A nanobody against a Paenibacillus DUF551 protein

Let's begin with an isoleucine. It sits on a strand of our target, a DUF551 domain-containing protein from Paenibacillus, and every binding loop of our starting nanobody reaches it. All the structures and binding effects here are inferred by computation, and none is observed in an experiment.

Here is the target: MIEWVEYDRNSRAIESHVNHLITDGRNVWIAQHAKYKYRDGYGWHEDREPLSLPVTHWAKINLPEEEI

And here is the starting binder: EVQLVESGGGLVQPGGSLRLSCAASGFDINGKYQIGWVRRAPGKGEELVAYIIPIFRLTWYADSVKGRFTISADISKNTAYLQMNSLRVEDTAVYYCARRDLSPSSSRNPDYWGQGTLVTVSS

We number straight along each chain, without an antibody scheme, so that isoleucine is the target's I30. The binder meets it with K32 from CDR1, F56 from CDR2, and L102 and P104 from CDR3.

Our first mutant carries I55R and F56L in CDR2, and the predicted effect is weaker binding. Originally, I55 rests against the target's L63, and F56 lies among its I2, L21, I30, I61 and L63. The mutant cannot be placed reliably, but added charge and a smaller side chain plausibly suit this greasy patch poorly.

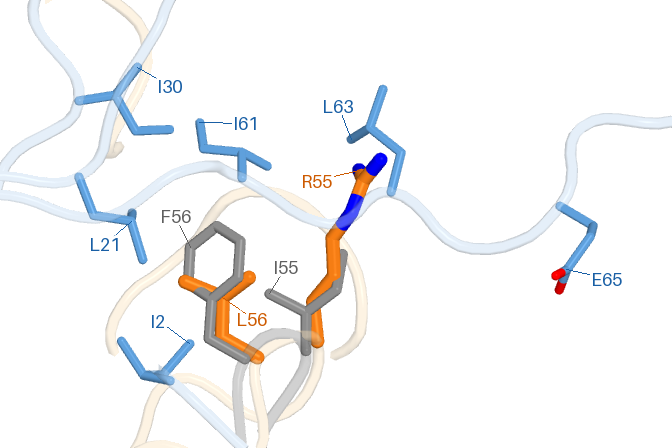
I55R and F56L near target L21, I30, I61 and L63, with old side chains gray, new ones orange and target residues blue. Dashes in these pictures mark polar contacts in a single prediction; a bond that most other predictions lack is treated as absent in the text.

It seems that L102V with S103G, in CDR3, is unfavorable to predicted binding. L102 touches the target's I30 and pairs with it backbone to backbone, while S103 hydrogen-bonds to the target's E46. No dependable structure emerges, though glycine has no hydroxyl to offer and may loosen the loop.

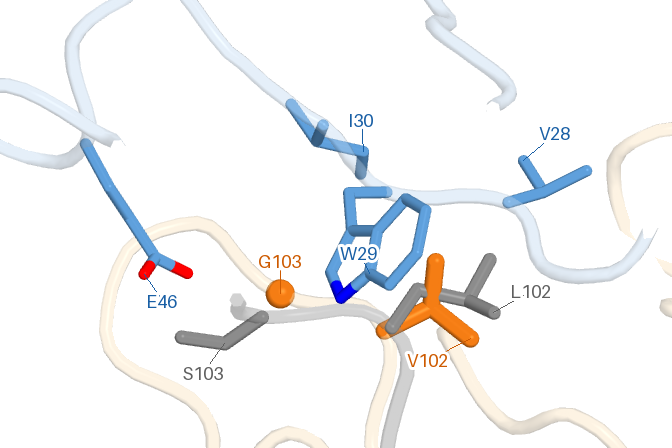
L102V and S103G beside target W29, I30 and E46.

We check K32Q with R100W in silico, and it looks like a large downgrade. K32 leans on the target's I30, and R100, in CDR3, hydrogen-bonds to the backbone of its V28. The new contacts are uncertain; perhaps a rigid tryptophan cannot reach the strand as arginine does.

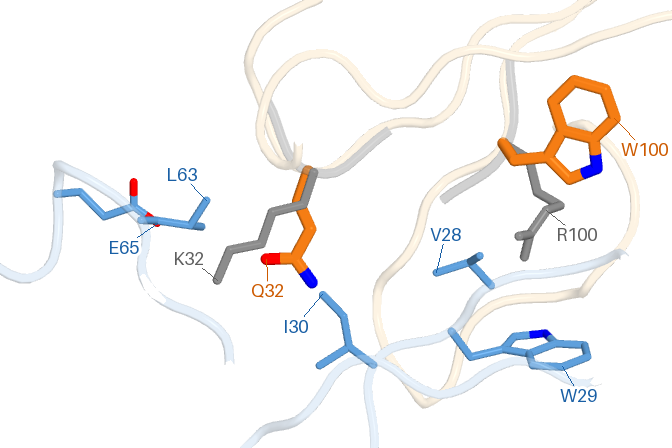
K32Q and R100W with target V28, W29 and I30.

Under the CDR3 swaps S106A and S107G, interaction is predicted to be favored, so this becomes the best design so far. Position 106 has no lasting contact either way. S107 only grazes the target's W29, whereas G107 hydrogen-bonds to it through the backbone. Glycine may let the loop turn into place, though we cannot separate the swaps.

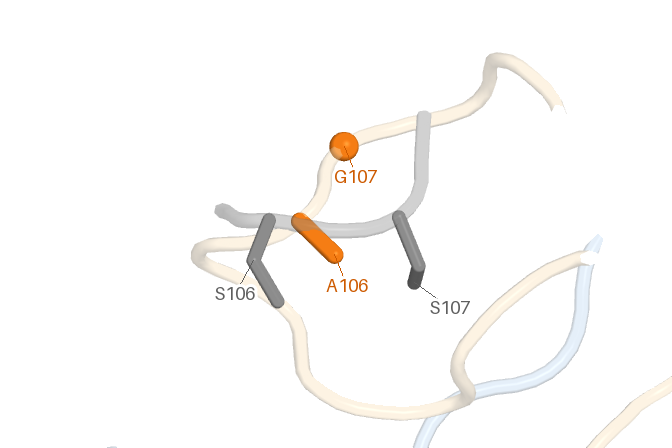
S106A and S107G in the binder.

The expected effect of K32D with P104E is that binding gets much weaker. K32 meets the target's I30, and P104 nestles among its W29, I30, E46, L51 and L53. We get no trustworthy arrangement, but both swaps bring negative charge to largely nonpolar surroundings, and E46 could repel the new glutamate.

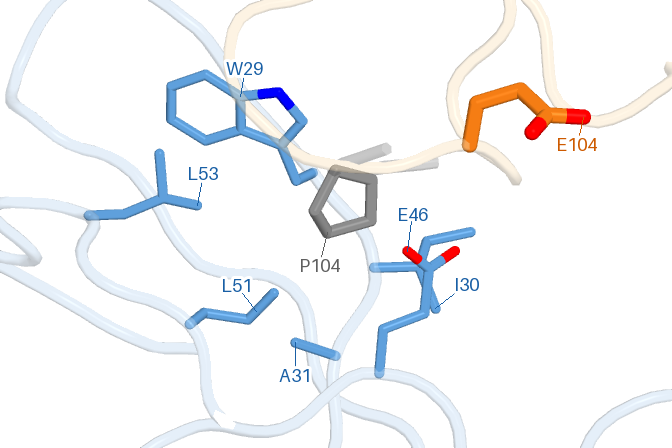
P104E among target W29, I30, E46, L51 and L53.

Placed in the best design so far, R100V with L102Y seems very unfavorable to modelled binding. Both original residues hold the target strand by its backbone, at V28 and I30. Where the mutant would sit is unclear. Valine cannot supply arginine's side-chain hydrogen bond, and tyrosine may be too bulky.

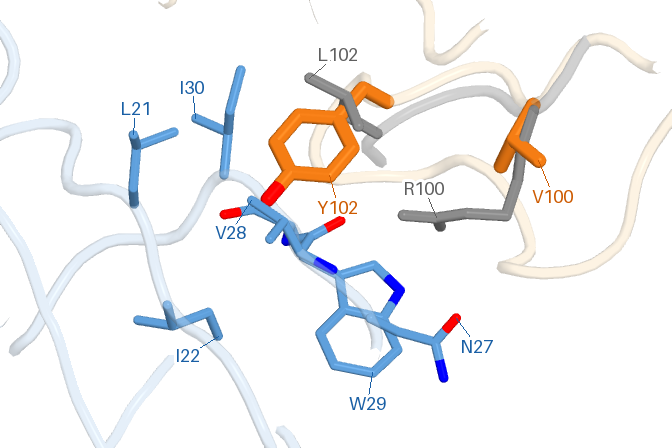
R100V and L102Y along target N27, V28, W29 and I30.

Checked computationally, K32Y with F56L looks like a large step down. Y32 still touches the target's I30. But where F56 spans the target's L21, I30, I61 and L63, leucine keeps only L21, and the binder's L58 also loses the target's W4. That suggests an underfilled patch, although the tyrosine may contribute.

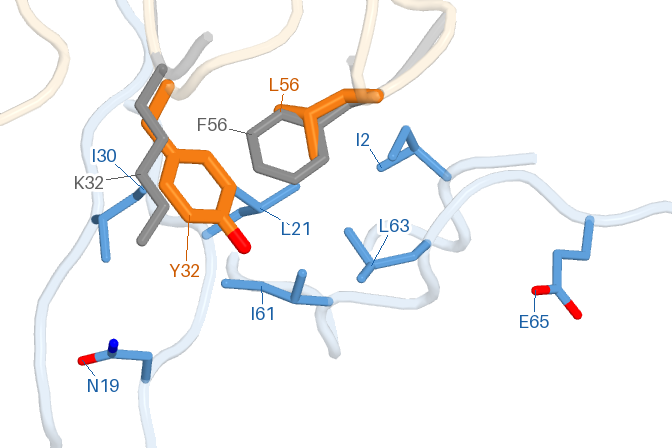
K32Y and F56L near target L21, I30, I61 and L63.

With R57G in CDR2 and D101T in CDR3, we expect a stronger complex, and we carry both forward. Neither position holds the target steadily, before or after. Their neighbors adjust: F56 regains the target's I2, and L102 picks up its W29 as the binder's R108 lets go of that ring. Any benefit is probably indirect, through loop shape.

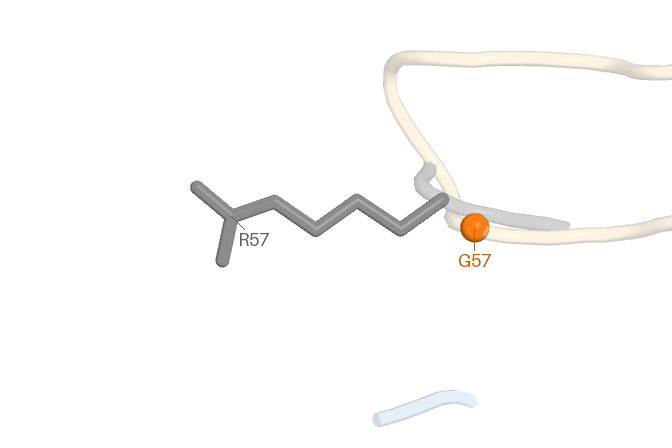
R57G in the binder.

Under G107K and R108D, in CDR3, interaction is predicted to be favored, and this mutant becomes the best design so far. K107 keeps the backbone hydrogen bond to the target's W29, so that bond does not require glycine. R108 has a salt bridge to the target's D24 and lies against its N27, while D108 merely brushes N27. Meanwhile, the binder's R100 gains a hydrogen bond to N27. Perhaps removing one arginine makes room for the other, repaying the lost salt bridge.

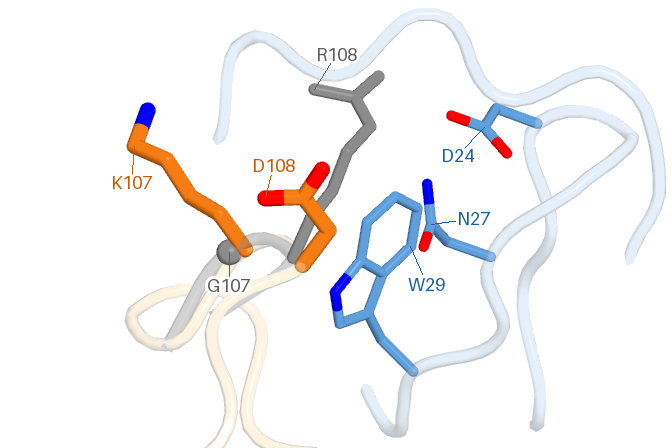
G107K and R108D beside target D24, N27 and W29.

The predicted effect of L58I in CDR2, together with K107S, is that binding gets weaker. L58 touches the target's I2, W4 and V28; isoleucine, branching closer to the backbone, misses W4. S107 loses the bond to the target's W29. Elsewhere in CDR3, R100 releases N27 and P104 trades I30 for L53, and an added bond from S105 to the target's E46 apparently does not compensate.

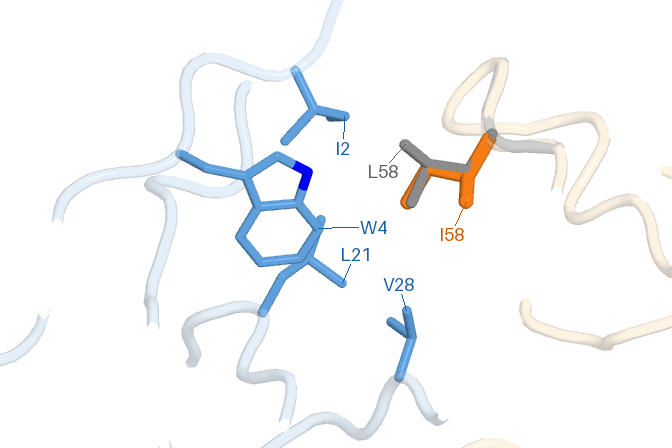
L58I against target I2, W4, L21 and V28.

It seems that I55L with F56M is strongly unfavorable to computed binding. L55 no longer holds the target's L63, and methionine retains only L21 of phenylalanine's patch. In CDR3, S105 gains a bond to the target's E46, but R100 loses N27 and V28, and P104 loses I30. Both swaps stay hydrophobic, so shape probably matters too.

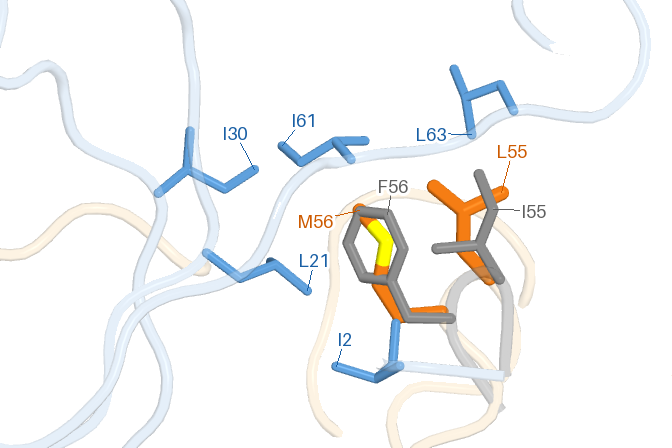
I55L and F56M near target I2, L21, I30, I61 and L63.

We check R100W with K107S in silico, and it looks like a major downgrade. These positions supply hydrogen bonds to the target's N27, V28 and W29, and the mutant finds no convincing fit. Tryptophan at 100 has now fared badly with different partners, which casts suspicion on losing the arginine.

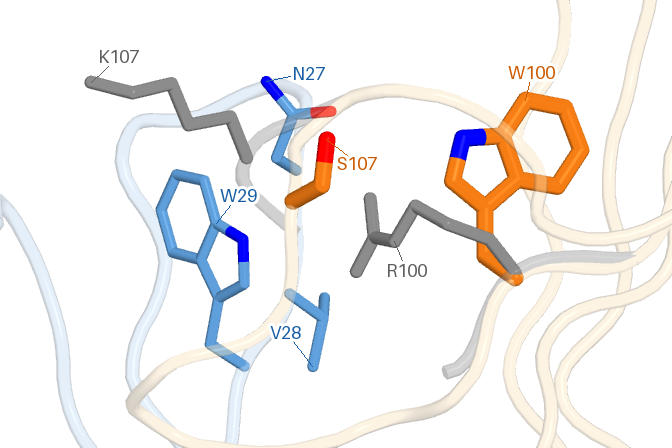
R100W and K107S beside target N27, V28 and W29.

Note that F56Y with P104A is expected to weaken the complex greatly. The binder shifts, and Y56 has no stable hold on the hydrophobic patch. A104 only skims the target's S52 and L53, leaving proline's seat by W29, I30, E46 and L51. The binder's I55 and R100 also lose L63 and N27, respectively. A hydroxyl may be costly to bury, and alanine lacks proline's rigid ring.

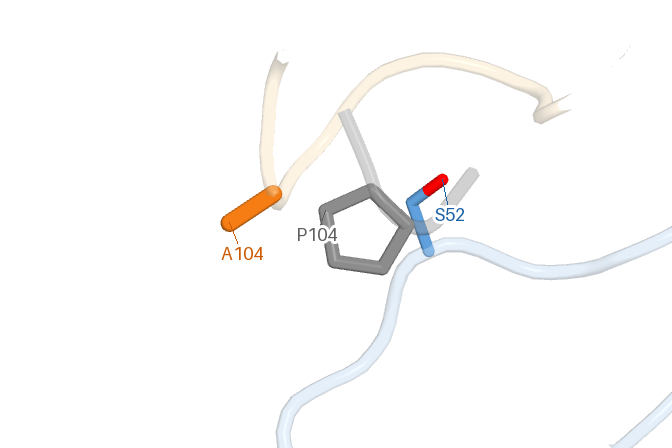
P104A near target S52.

Under P104F and K107Y, interaction is predicted to be disfavored. F104 keeps the target's W29 and L51, adds L53 and bonds to E46 through its own backbone, but loses I30. Y107 gives up the target's W29, and the binder's R100 gives up N27. So a larger ring can fit at 104, possibly at some cost to the rest of the loop.

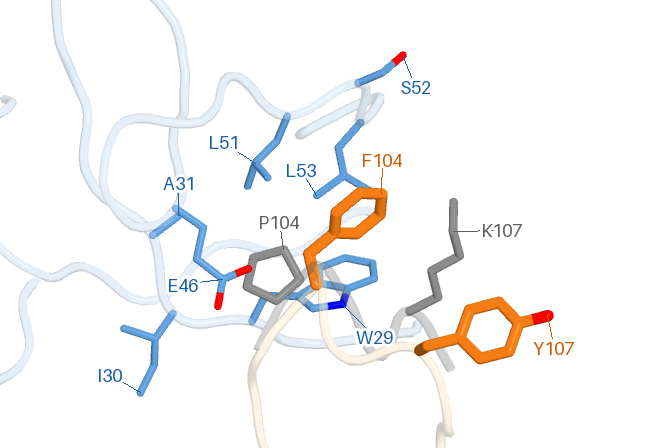
P104F and K107Y with target W29, I30, E46, L51 and L53.

The computed effect of Y51G with R100T is that binding gets far weaker. Y51, in CDR2, hydrogen-bonds to the backbone of the target's R26, next to where R100 holds N27 and V28. The mutant's placement is unresolved, but both replacements are probably too short for those bonds.

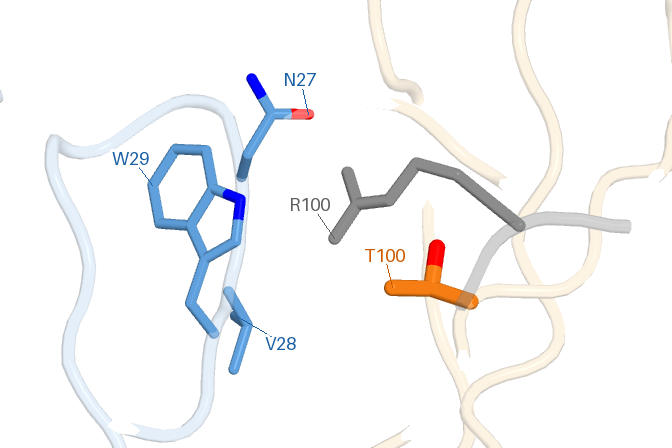
R100T beside target N27, V28 and W29.

In the best design so far, F56Y with L102Y seems highly unfavorable to predicted binding. F56 fills the hydrophobic patch, while L102 lies over the target's W29 and I30 and bonds to the I30 backbone. Without a reliable structure, we can only suspect that the tyrosines add unwelcome bulk and polarity around I30.

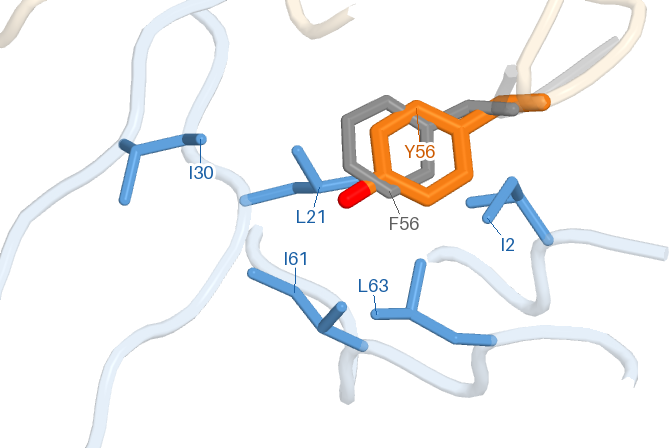
F56Y among target I2, L21, I30, I61 and L63.

Checked by computation, R100F with N109S looks like a steep downgrade. N109, in CDR3, has no regular partner on the target, whereas R100 bonds to its N27 and V28. No clear binding mode emerges. Phenylalanine's side chain cannot donate a hydrogen bond, making it the likelier cause.

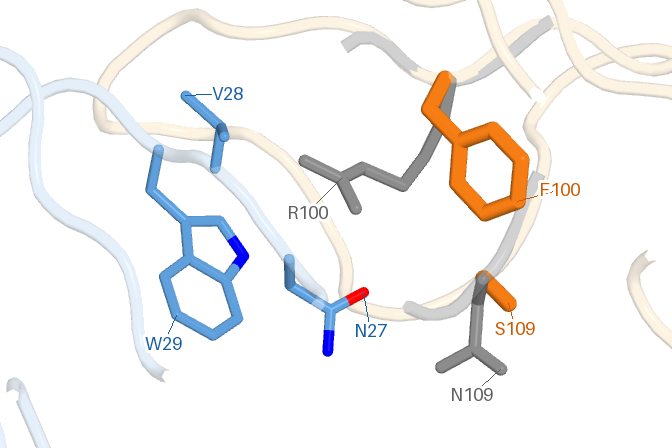
R100F and N109S with target N27, V28 and W29.

L58I with S103N is expected to weaken the complex. Again isoleucine misses the target's W4, and N103 replaces serine's hydrogen bond to the target's E46 with glancing contacts there and at W29. The binder's P104 gains L53 and its S105 gains a bond to E46, but R100 loses N27 and K107 loses W29. Even conservative swaps appear able to unsettle CDR3.

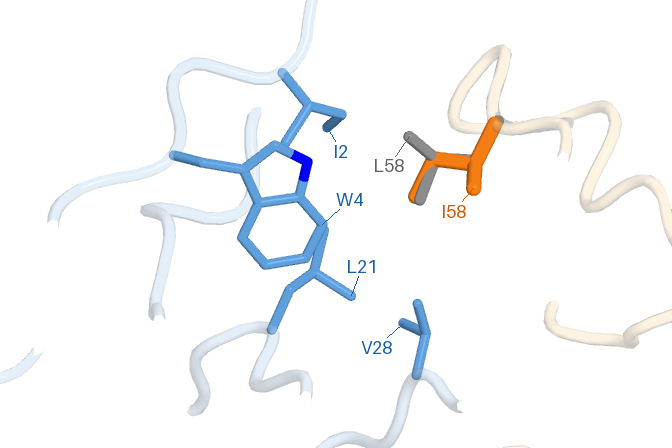
L58I near target I2, W4, L21 and V28.

The best design overall therefore carries R57G, D101T, S106A, S107K (by way of glycine) and R108D. It is predicted to bind far better than the start, with a confidently modelled interface.

Here is its sequence: EVQLVESGGGLVQPGGSLRLSCAASGFDINGKYQIGWVRRAPGKGEELVAYIIPIFGLTWYADSVKGRFTISADISKNTAYLQMNSLRVEDTAVYYCARRTLSPSAKDNPDYWGQGTLVTVSS

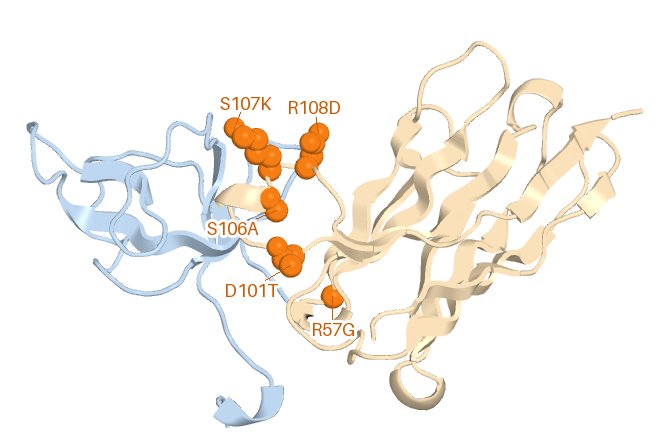
The whole final complex, with the target pale blue, the binder pale orange and side chains that differ from the start as orange spheres.

So what does this target want? In CDR2, the predictions favor closely fitted hydrophobic side chains: phenylalanine at 56 for the patch around the target's L21 and I30, isoleucine at 55 for its L63, and leucine at 58 to reach its W4. Along the target's R26 to I30, they favor hydrogen bonds from the side chains of the binder's Y51 and R100 and from the backbones of L102 and residue 107, where glycine or lysine serves. Proline at 104 suits the surface by the target's W29, and serine at 103 offers its E46 a small polar partner.

The predictions discourage replacing R100, making 56 smaller or more polar, putting tyrosine at 102, or adding charge at 55 or 104. Since the swaps all come in pairs, these individual preferences remain inferences. The predicted gains come from keeping the central contacts and adjusting the loop positions beside them.